Q: The target is a CarD family transcriptional regulator from Eubacteriales, possibly a single domain of it: MFQAGDVIVCGTHGVCRVECVGPLDGGGISRSGVEKGRIYYTLVPVYEKESVVFTPVDNQKIVIRPVLSREKALDLIDGMPTAEMLTITDEKRRETEYREALYACQAEALVKVLKTIYARRRTRLARGKKATDADSRYMKLAEDCLYGELAVSLGLERDQVRGFIRDRIGTAE

The starting binder is this nanobody, numbered sequentially along its chain: EVQLVESGGGVVQPGGSLRLSCVASRIIFRLPAVAWYRQTPGNQRDWLATILGTGLKWYADSVKGRFTVSRDNAKNTVYLQMNSLRPEDTALYYCRDGLDGYWGQGTLVTVSS

Modelled complex:
Amino acid sequence: MFQAGDVIVCGTHGVCRVECVGPLDGGGISRSGVEKGRIYYTLVPVYEKESVVFTPVDNQKIVIRPVLSREKALDLIDGMPTAEMLTITDEKRRETEYREALYACQAEALVKVLKTIYARRRTRLARGKKATDADSRYMKLAEDCLYGELAVSLGLERDQVRGFIRDRIGTAE
Amino acid sequence: EVQLVESGGGVVQPGGSLRLSCVASRIIFRLPAVAWYRQTPGNQRDWLATILGTGLKWYADSVKGRFTVSRDNAKNTVYLQMNSLRPEDTALYYCRDGLDGYWGQGTLVTVSS
């Protein structure tokens, strides 16, 4: 599976480095949720200081996957202009749809969320309205995850990703 | 496929220094993440350091302050500078593609009087 030193995506924590893989029973870890003899990832989010995530290597409740290769990252970016938005037919479910896409933790799903929010932001601005608090919150979460991953895949600083996308496809939204 | 080749291993006295290189072949663009490992006989491979394409880097506690990872993107090469070497640093040293998991063949470092 993954090894210490690897860089991976872990759920809504985004891009993490694998600090170690092994049992936690010799490390003085909190008693709650730790099973003796079970193998855990110890993960450190790349962009979040002083945070540590412990998860069993066989955890089925959280998505753990490789970071996109450079080629797949470029393909994702090239597909953004024609990527579909979320289909939201019930406004009461809007936040749930955003949250489900975030928890799916796939780059394509994050693109759908961002395109949906960016389009809604533009429409609301044209009507003289501010972005909603929910849209702003989920936009930030999706951007942190997606742009953090793309930064690693492309070898860029996180704040360079939007410019790279704009330079490549003519828009960052 | 990506092929990683380590070099620069050899015999050095305690307190000495050595610089290892990891060159990626069959790839035109720089590797986004490269990690260094070492292995002694009968043990698992130990992670030492990781470096991203931007130069962002991390070290295992056992080597922090003595080892420095760096990269030259123009040469598609990652380096491990090892200073203040000790006999316990004797091992086979590997580089690894931190995203796709390819391994090099390893280069031997021996620290002895």
């Amino acid at each position: 599976m993954f090894q210490a030193g690897d860089v991976i995506v872990c759920g809504t924590h985004g891009v993490c480095r694998v600090e170690c893989v092994g049992p936690l029973d010799g490390g003085g870890i909190s008693r709650s949720g730790v099973e003796k003899g079970r193998i855990y990832y110890t993960l450190v989010p790349v962009y979040e200081k002083e945070s540590v995530v412990f998860t069993p290597v066989d955890n089925q409740k959280i998505v753990i996957r490789p970071v996109l290769s450079r080629e797949k990252a470029l393909d994702l970016i090239d597909g953004m202009p024609t990527a579909e938005m979320l289909t939201i037919t019930d406004e009461k479910r809007r936040e749930t749809e955003y949250r489900e896409a975030l928890y799916a933790c796939q780059a394509e799903a994050l693109v759908k969320v961002l395109k949906t929010i960016y389009a809604r932001r533009r429409t609301r601005l044209a009507r003289g309205k501010k972005a909603t608090d929910a849209d702003s919150r989920y936009m930030k979460l999706a951007e942190d995850c997606l742009y953090g991953e793309l930064a690693v895949s492309l070898g860029l600083e996180r704040d360079q990703v939007r410019g790279f996308i704009r330079d490549r496809i003519g828009t960052a939204e | 496929e990506v092929q990683l080749v380590e070099s620069g291993g050899g015999v050095v006295q305690p307190g000495g220094s050595l610089r290892l290189s990891c060159v990626a072949s069959r790839i035109i663009f720089r590797l986004p993440a490269v990690a260094w490992y070492r292995q002694t006989p009968g043990n698992q491979r130990d992670w030492l350091a990781t470096i991203l394409g931007t130069g962002l880097k991390w070290y295992a506690d056992s080597v922090k302050g003595r080892f420095t990872v760096s990269r030259d993107n123009a040469k598609n090469t990652v380096y491990l500078q090892m200073n203040s070497l000790r006999p316990e640093d004797t091992a086979l040293y590997y580089c690894r593609d931190g995203l796709d998991g390819y391994w090099g063949q390893g280069t031997l470092v021996t620290v002895s009087s």

A: Every structure and effect described here comes from prediction, and none from a binding measurement.

Q: What does the substitution P32D do in the binder's CDR1?

A: It is computed to be strongly unfavorable. Pro32 rests against the target's Ser153, whereas the Asp32 variant has no reliable placement. This helical patch may tolerate a negative charge poorly.

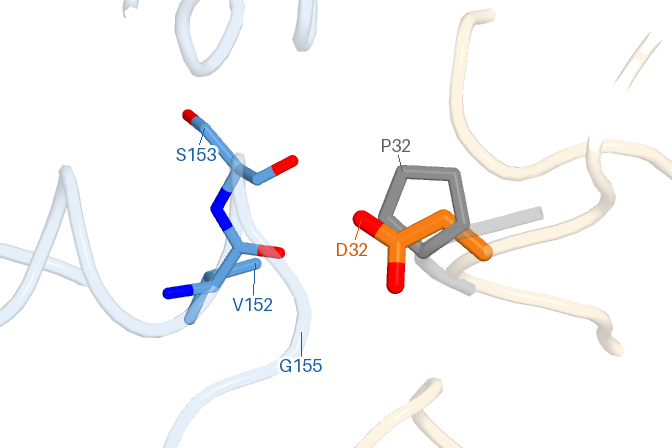
P32D overlaid on the parent's pose near target Val152, Ser153 and Gly155, with the old side chain gray, the new one orange and target residues blue. Here and below, any dashes link polar atoms that lie close in one sampled model; the text goes by what most predictions agree on, which may be fewer bonds.

Q: And F29S, in the same loop?

A: That is computed to be about neutral, so the parent stays. Phe29 lies against the target's Arg70 and the small serine makes no lasting contact, suggesting that the ring contributes little.

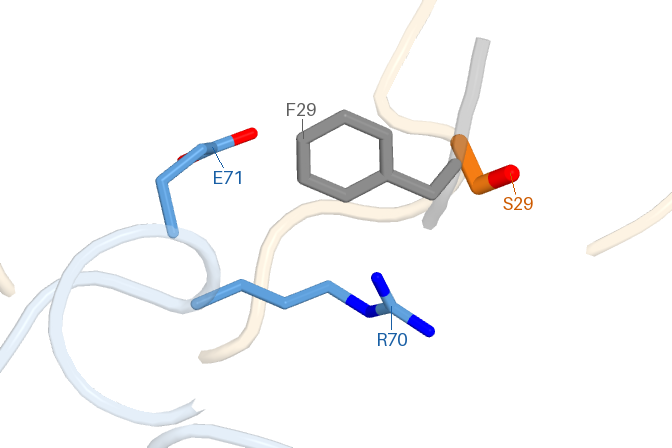
F29S beside target Arg70 and Glu71.

Q: What about T54P with W58F in CDR2?

A: The pair is computed to be very unfavorable. Thr54 contacts the target's Leu156 and Glu157, and Trp58 covers its Arg17 and Val46; the variant cannot be positioned with confidence. Proline constrains the backbone and phenylalanine offers a smaller ring, so either could be responsible.

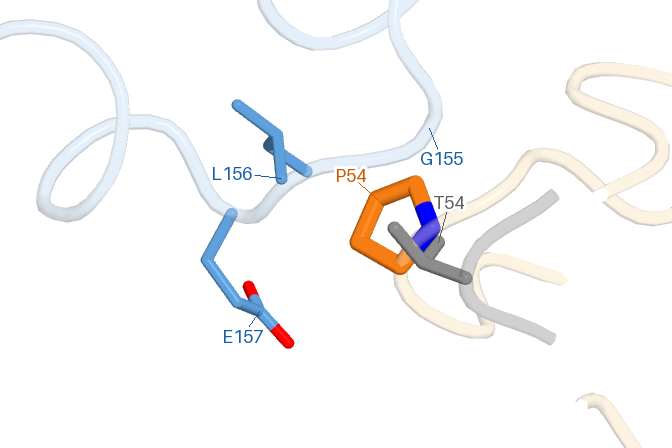
T54P near target Gly155, Leu156 and Glu157.

Q: How does F29P fare together with L99V in CDR3?

A: This trial is computed to be strongly unfavorable. Pro29 still meets the target's Arg70. Leu99 sits against target Val67, but the shorter valine only grazes Val67, Leu68, Ser69 and Val152. Lost reach may matter, though the proline could also contribute.

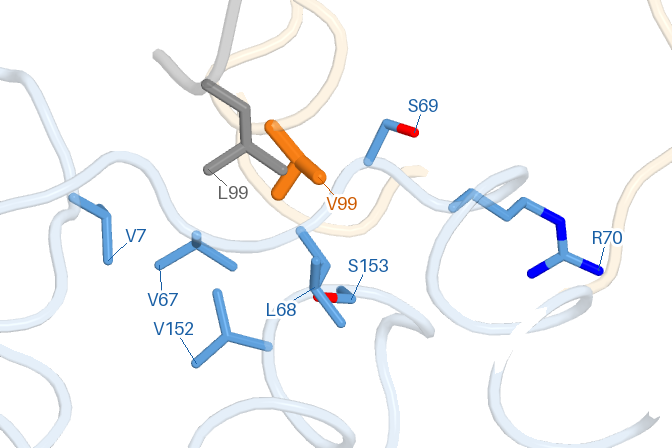
L99V near target Val67, Leu68, Ser69 and Val152.

Q: What happens with L52D in CDR2 plus L99D?

A: Together they are computed to be highly unfavorable. Leu52 brushes the target's Val7 and Val152, Leu99 leans on its Val67, and with aspartates no dependable pose emerges. Carboxylates beside valines would probably shed water without finding polar partners.

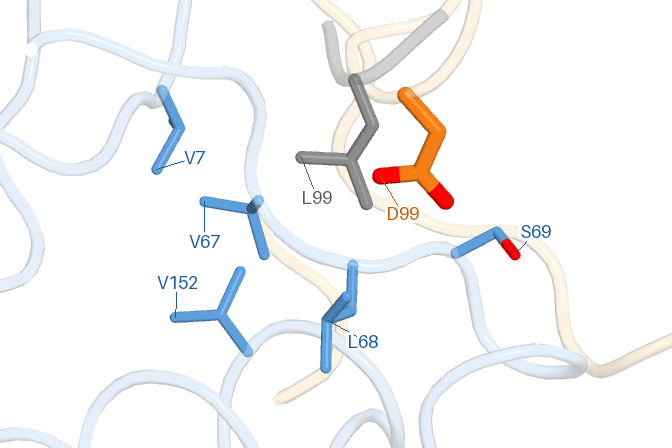
L99D overlaid on the parent's pose near target Val7, Val67 and Val152.

Q: What comes of G53F and T54V in CDR2?

A: They are computed to be favorable, and both enter the parent. Gly53 hardly reaches the target's Gly155, while phenylalanine settles against it, plausibly because a glycine leaves room for a flat ring. Val54 keeps threonine's contacts with target Leu156 and Glu157. Meanwhile the binder's Phe29 leaves target Arg70, and its Arg30 loses a hydrogen bond to the Gly155 backbone and ends up near the like-charged Arg70.

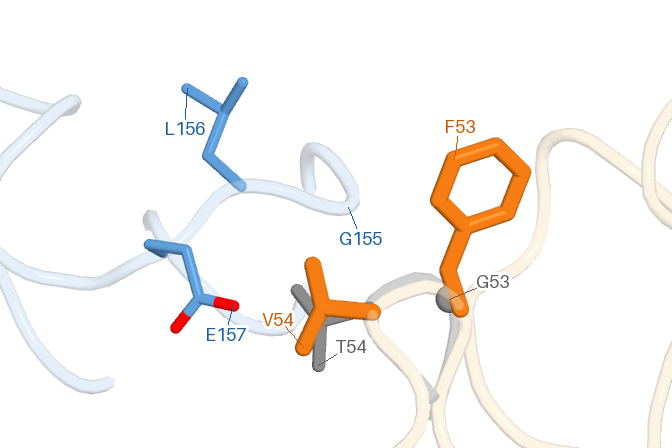
G53F and T54V beside target Gly155, Leu156 and Glu157.

Q: What about L52F with G98V in CDR3?

A: The combination is computed to be very unfavorable. In the parent, Leu52 skims the target's Val7 and Val152, and Gly98 forms a backbone-to-backbone hydrogen bond with Val7. The variant's placement is uncertain; crowding near Val7 is possible but unproven.

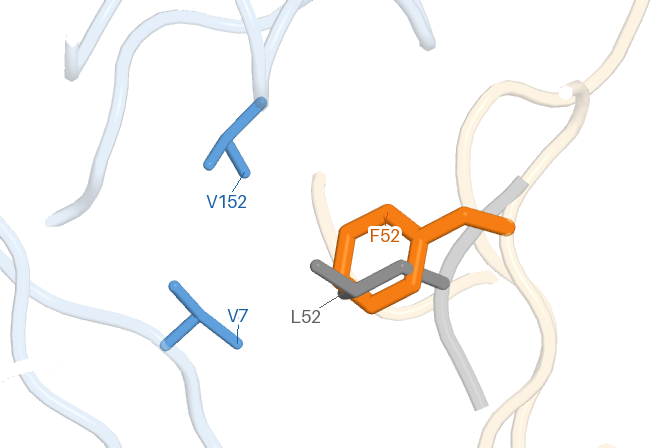
L52F near target Val7 and Val152.

Q: And G98Y with L99I?

A: These are computed to be roughly neutral, leaving the parent unchanged. Tyr98 lies against the target's Asp6 and Val7, hydrogen bonding to Asp6 and the Val7 backbone. Ile99 trades leucine's contact with target Val67 for Ser69 and Ser153, keeping Val152. The binder shifts, regaining its Arg30 bond to target Gly155 but losing its Tyr37 bond to target Ala4, so gains and losses may cancel.

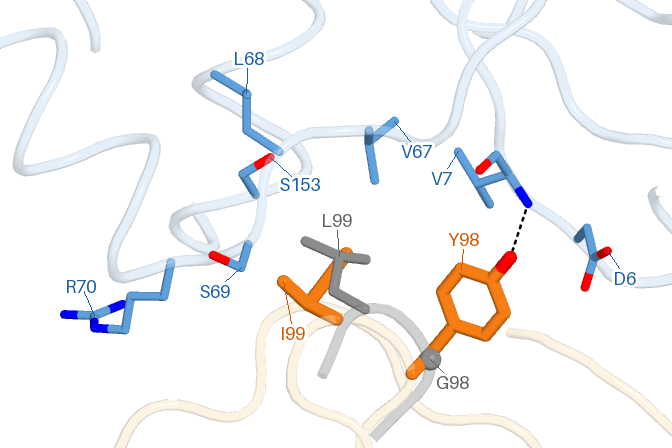
G98Y and L99I, with the old binder overlaid on the new pose, near target Asp6, Val7, Val67 and Ser69.

Q: What does F53L do alone?

A: It is computed to be unfavorable. Leucine still touches the target's Gly155, and the binder's Phe29 returns to target Arg70 as the Arg30 charge conflict disappears. These contacts do not explain the decline, though a flat ring may cover glycine better.

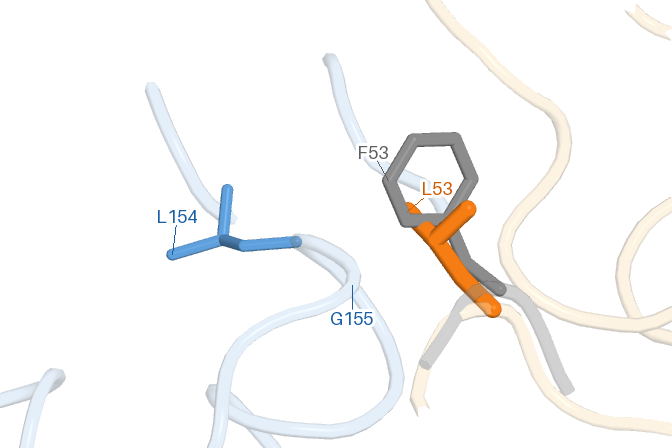
F53L beside target Leu154 and Gly155.

Q: How about P32T?

A: This substitution is computed to be unfavorable. Proline's contact with the target's Ser153 gives way to glancing ones with Val152, Ser153 and Gly155. As aspartate also fared poorly, the position seems to prefer a nonpolar side chain.

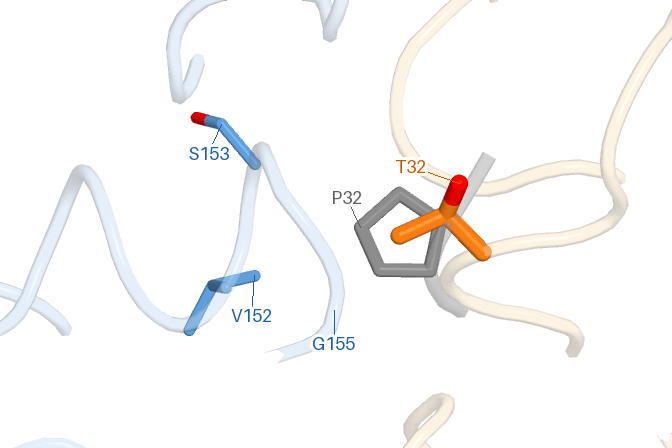
P32T near target Val152, Ser153 and Gly155.

Q: And P32T combined with L99Y?

A: That is computed to be strongly unfavorable. The parent holds Pro32 on the target's Ser153 and Leu99 on its Val67 and Val152, but the variant lacks a trustworthy pose. Threonine alone costs less, so tyrosine probably adds harm, perhaps through its bulk.

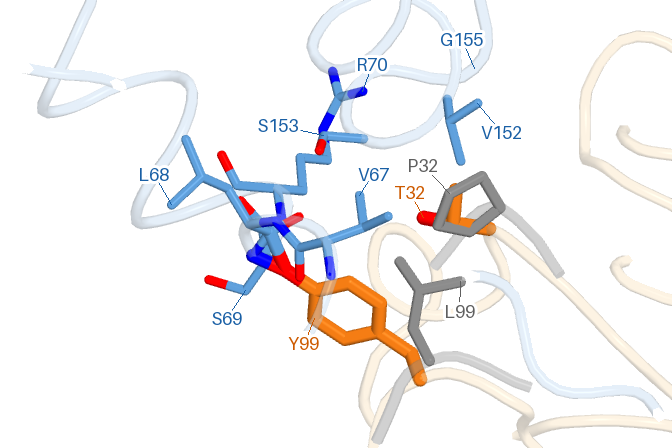
P32T and L99Y near target Val67, Val152 and Ser153.

Q: What is the effect of R96E in CDR3?

A: The charge reversal is computed to be highly unfavorable. Arg96 forms a salt bridge with the target's Asp6, and with glutamate no convincing complex is predicted. Attraction presumably becomes repulsion.

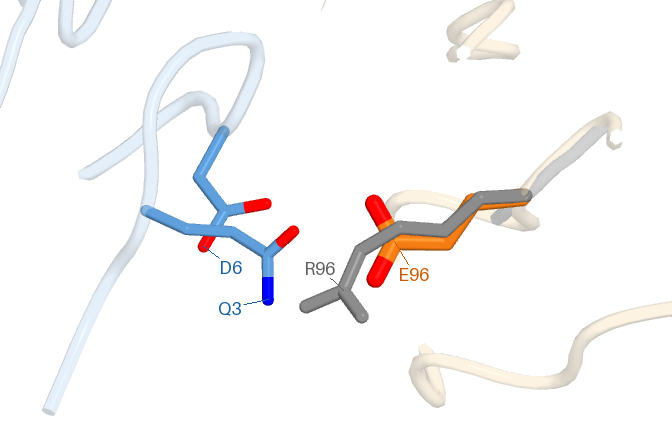
R96E overlaid on the parent's pose near target Gln3 and Asp6.

Q: What about R96K with G98F?

A: This pair is computed to be very unfavorable. Lysine keeps the charge but loses the bridge to the target's Asp6. Phe98 rests on target Asp6 and Val7 without glycine's backbone bond. The pose moves, separating the binder's Tyr37 from its bond to target Ala4 and Trp58 from target Val46. Arginine's forked tip may be needed, although phenylalanine could share the blame.

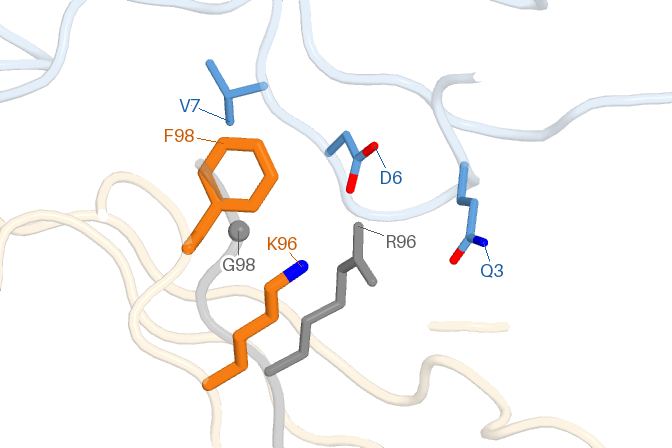
R96K and G98F near target Gln3, Asp6 and Val7.

Q: How do F53K and L56I fare in CDR2?

A: They are computed to be unfavorable. Lys53 still lies on the target's Gly155, while Ile56 loses leucine's faint contact with target Val46. The result fits a preference for a ring at 53, without isolating it.

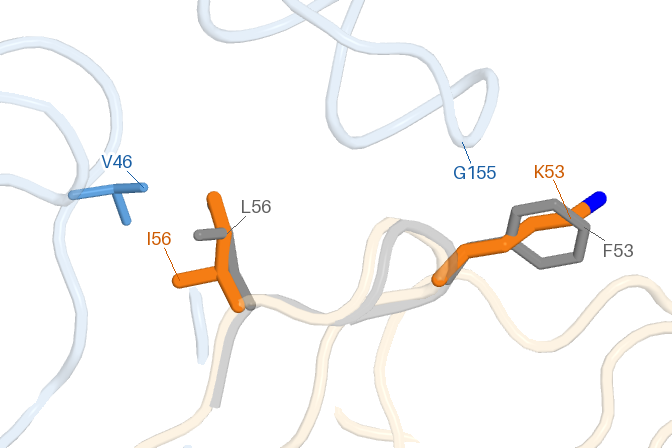
F53K and L56I near target Val46 and Gly155.

Q: And G98N with L99N?

A: The two asparagines are computed to be unfavorable. Asn98 contacts the target's Val7 and, like glycine, bonds to its backbone. Asn99 only brushes target Val67, where leucine engages both Val67 and Val152, so lost nonpolar contact is a likely cause.

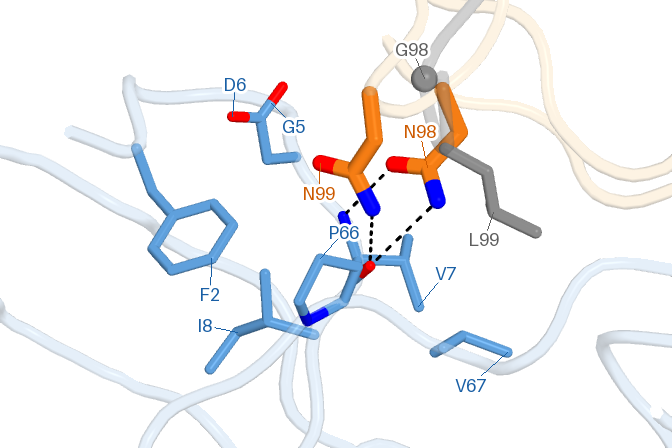
G98N and L99N near target Asp6, Val7 and Val67.

Q: What do R30M and P32L do in CDR1?

A: They are computed to be favorable, and both join the parent. Methionine keeps Arg30's contact with the target's Arg70 without the competing positive charge. Leu32 also meets Arg70, whereas proline sat on Ser153, and the binder's Tyr37 gains contact with target Gln3. Less repulsion and more nonpolar contact could each help.

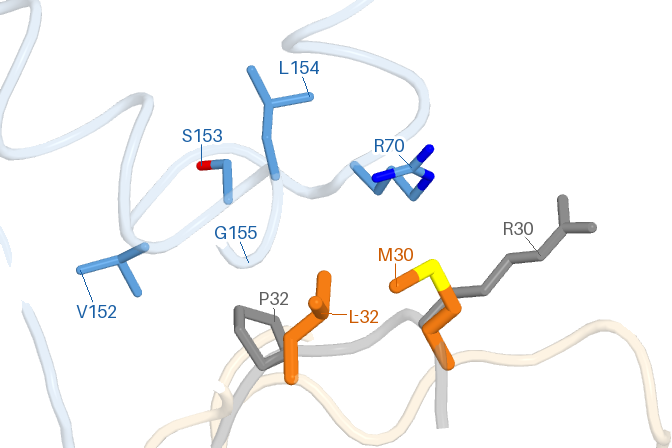
R30M and P32L near target Arg70 and Ser153.

Q: What about A33L next door?

A: A33L is computed to be favorable and is carried forward. Alanine makes no consistent contact, but leucine reaches the target's Val7, probably filling a nonpolar gap. The binder's Leu99 also gains contact with target Ser153.

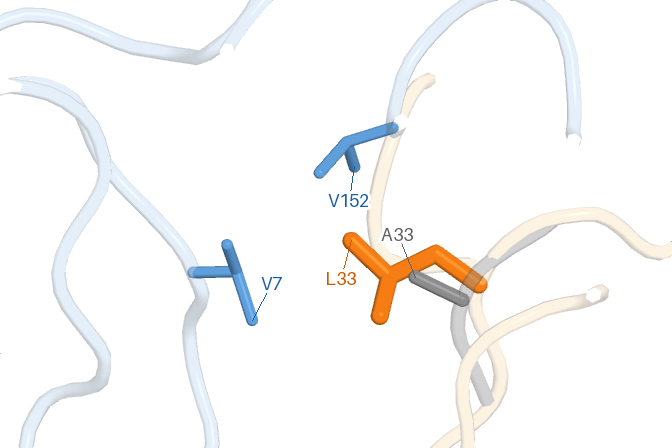
A33L beside target Val7 and Val152.

Q: And L56T with L99E?

A: These are computed to be strongly unfavorable. Leu56 grazes the target's Val46 and Tyr47, Leu99 sits on its Val67 and Ser153, and the variant has no reliable pose. An acid beside Val67 is the likelier culprit, though threonine is not tested alone.

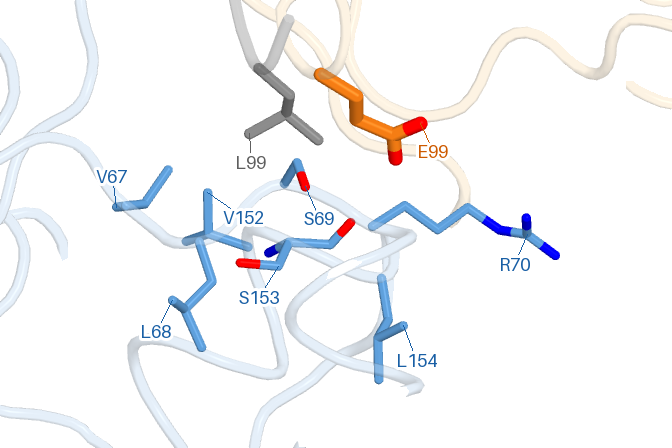
L99E near target Val67, Val152 and Ser153.

Q: Which design is best overall?

A: The parent carrying R30M, P32L, A33L, G53F and T54V is computed to be far more favorable than the start, with a confidently predicted interface. Its sequence is: EVQLVESGGGVVQPGGSLRLSCVASRIIFMLLLVAWYRQTPGNQRDWLATILFVGLKWYADSVKGRFTVSRDNAKNTVYLQMNSLRPEDTALYYCRDGLDGYWGQGTLVTVSS

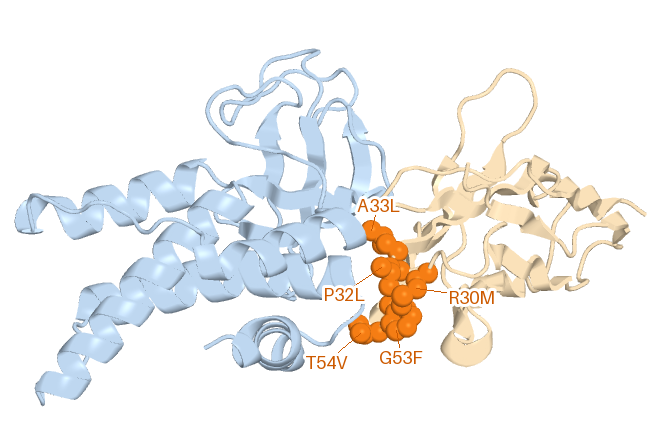
The final complex, with the target pale blue, the binder pale orange and side chains that differ from the start as orange spheres.

Q: What does this target want from a binder?

A: The predictions favor a few polar anchors amid nonpolar contacts. The binder's Arg96 pairs with target Asp6, while Tyr37 and Thr50 hydrogen bond to the backbone of target Ala4 and Gly5. Its Trp47 covers those same two residues, and Trp58 covers target Arg17 and Val46.

Around these, they favor leucines at binder positions 33, 52 and 99, against the target's Val7, Val152 and Val67 respectively. Uncharged Met30 and Leu32 suit target Arg70, a ring at 53 suits target Gly155, and Val54 fits against target Leu156 and Glu157.

They disfavor replacing the binder's Arg96, putting aspartate or threonine at 32, and exchanging Phe53 for leucine. On evidence from paired substitutions only, acids at 52 or 99, and a shorter, polar or bulky side chain at 99, also look best avoided.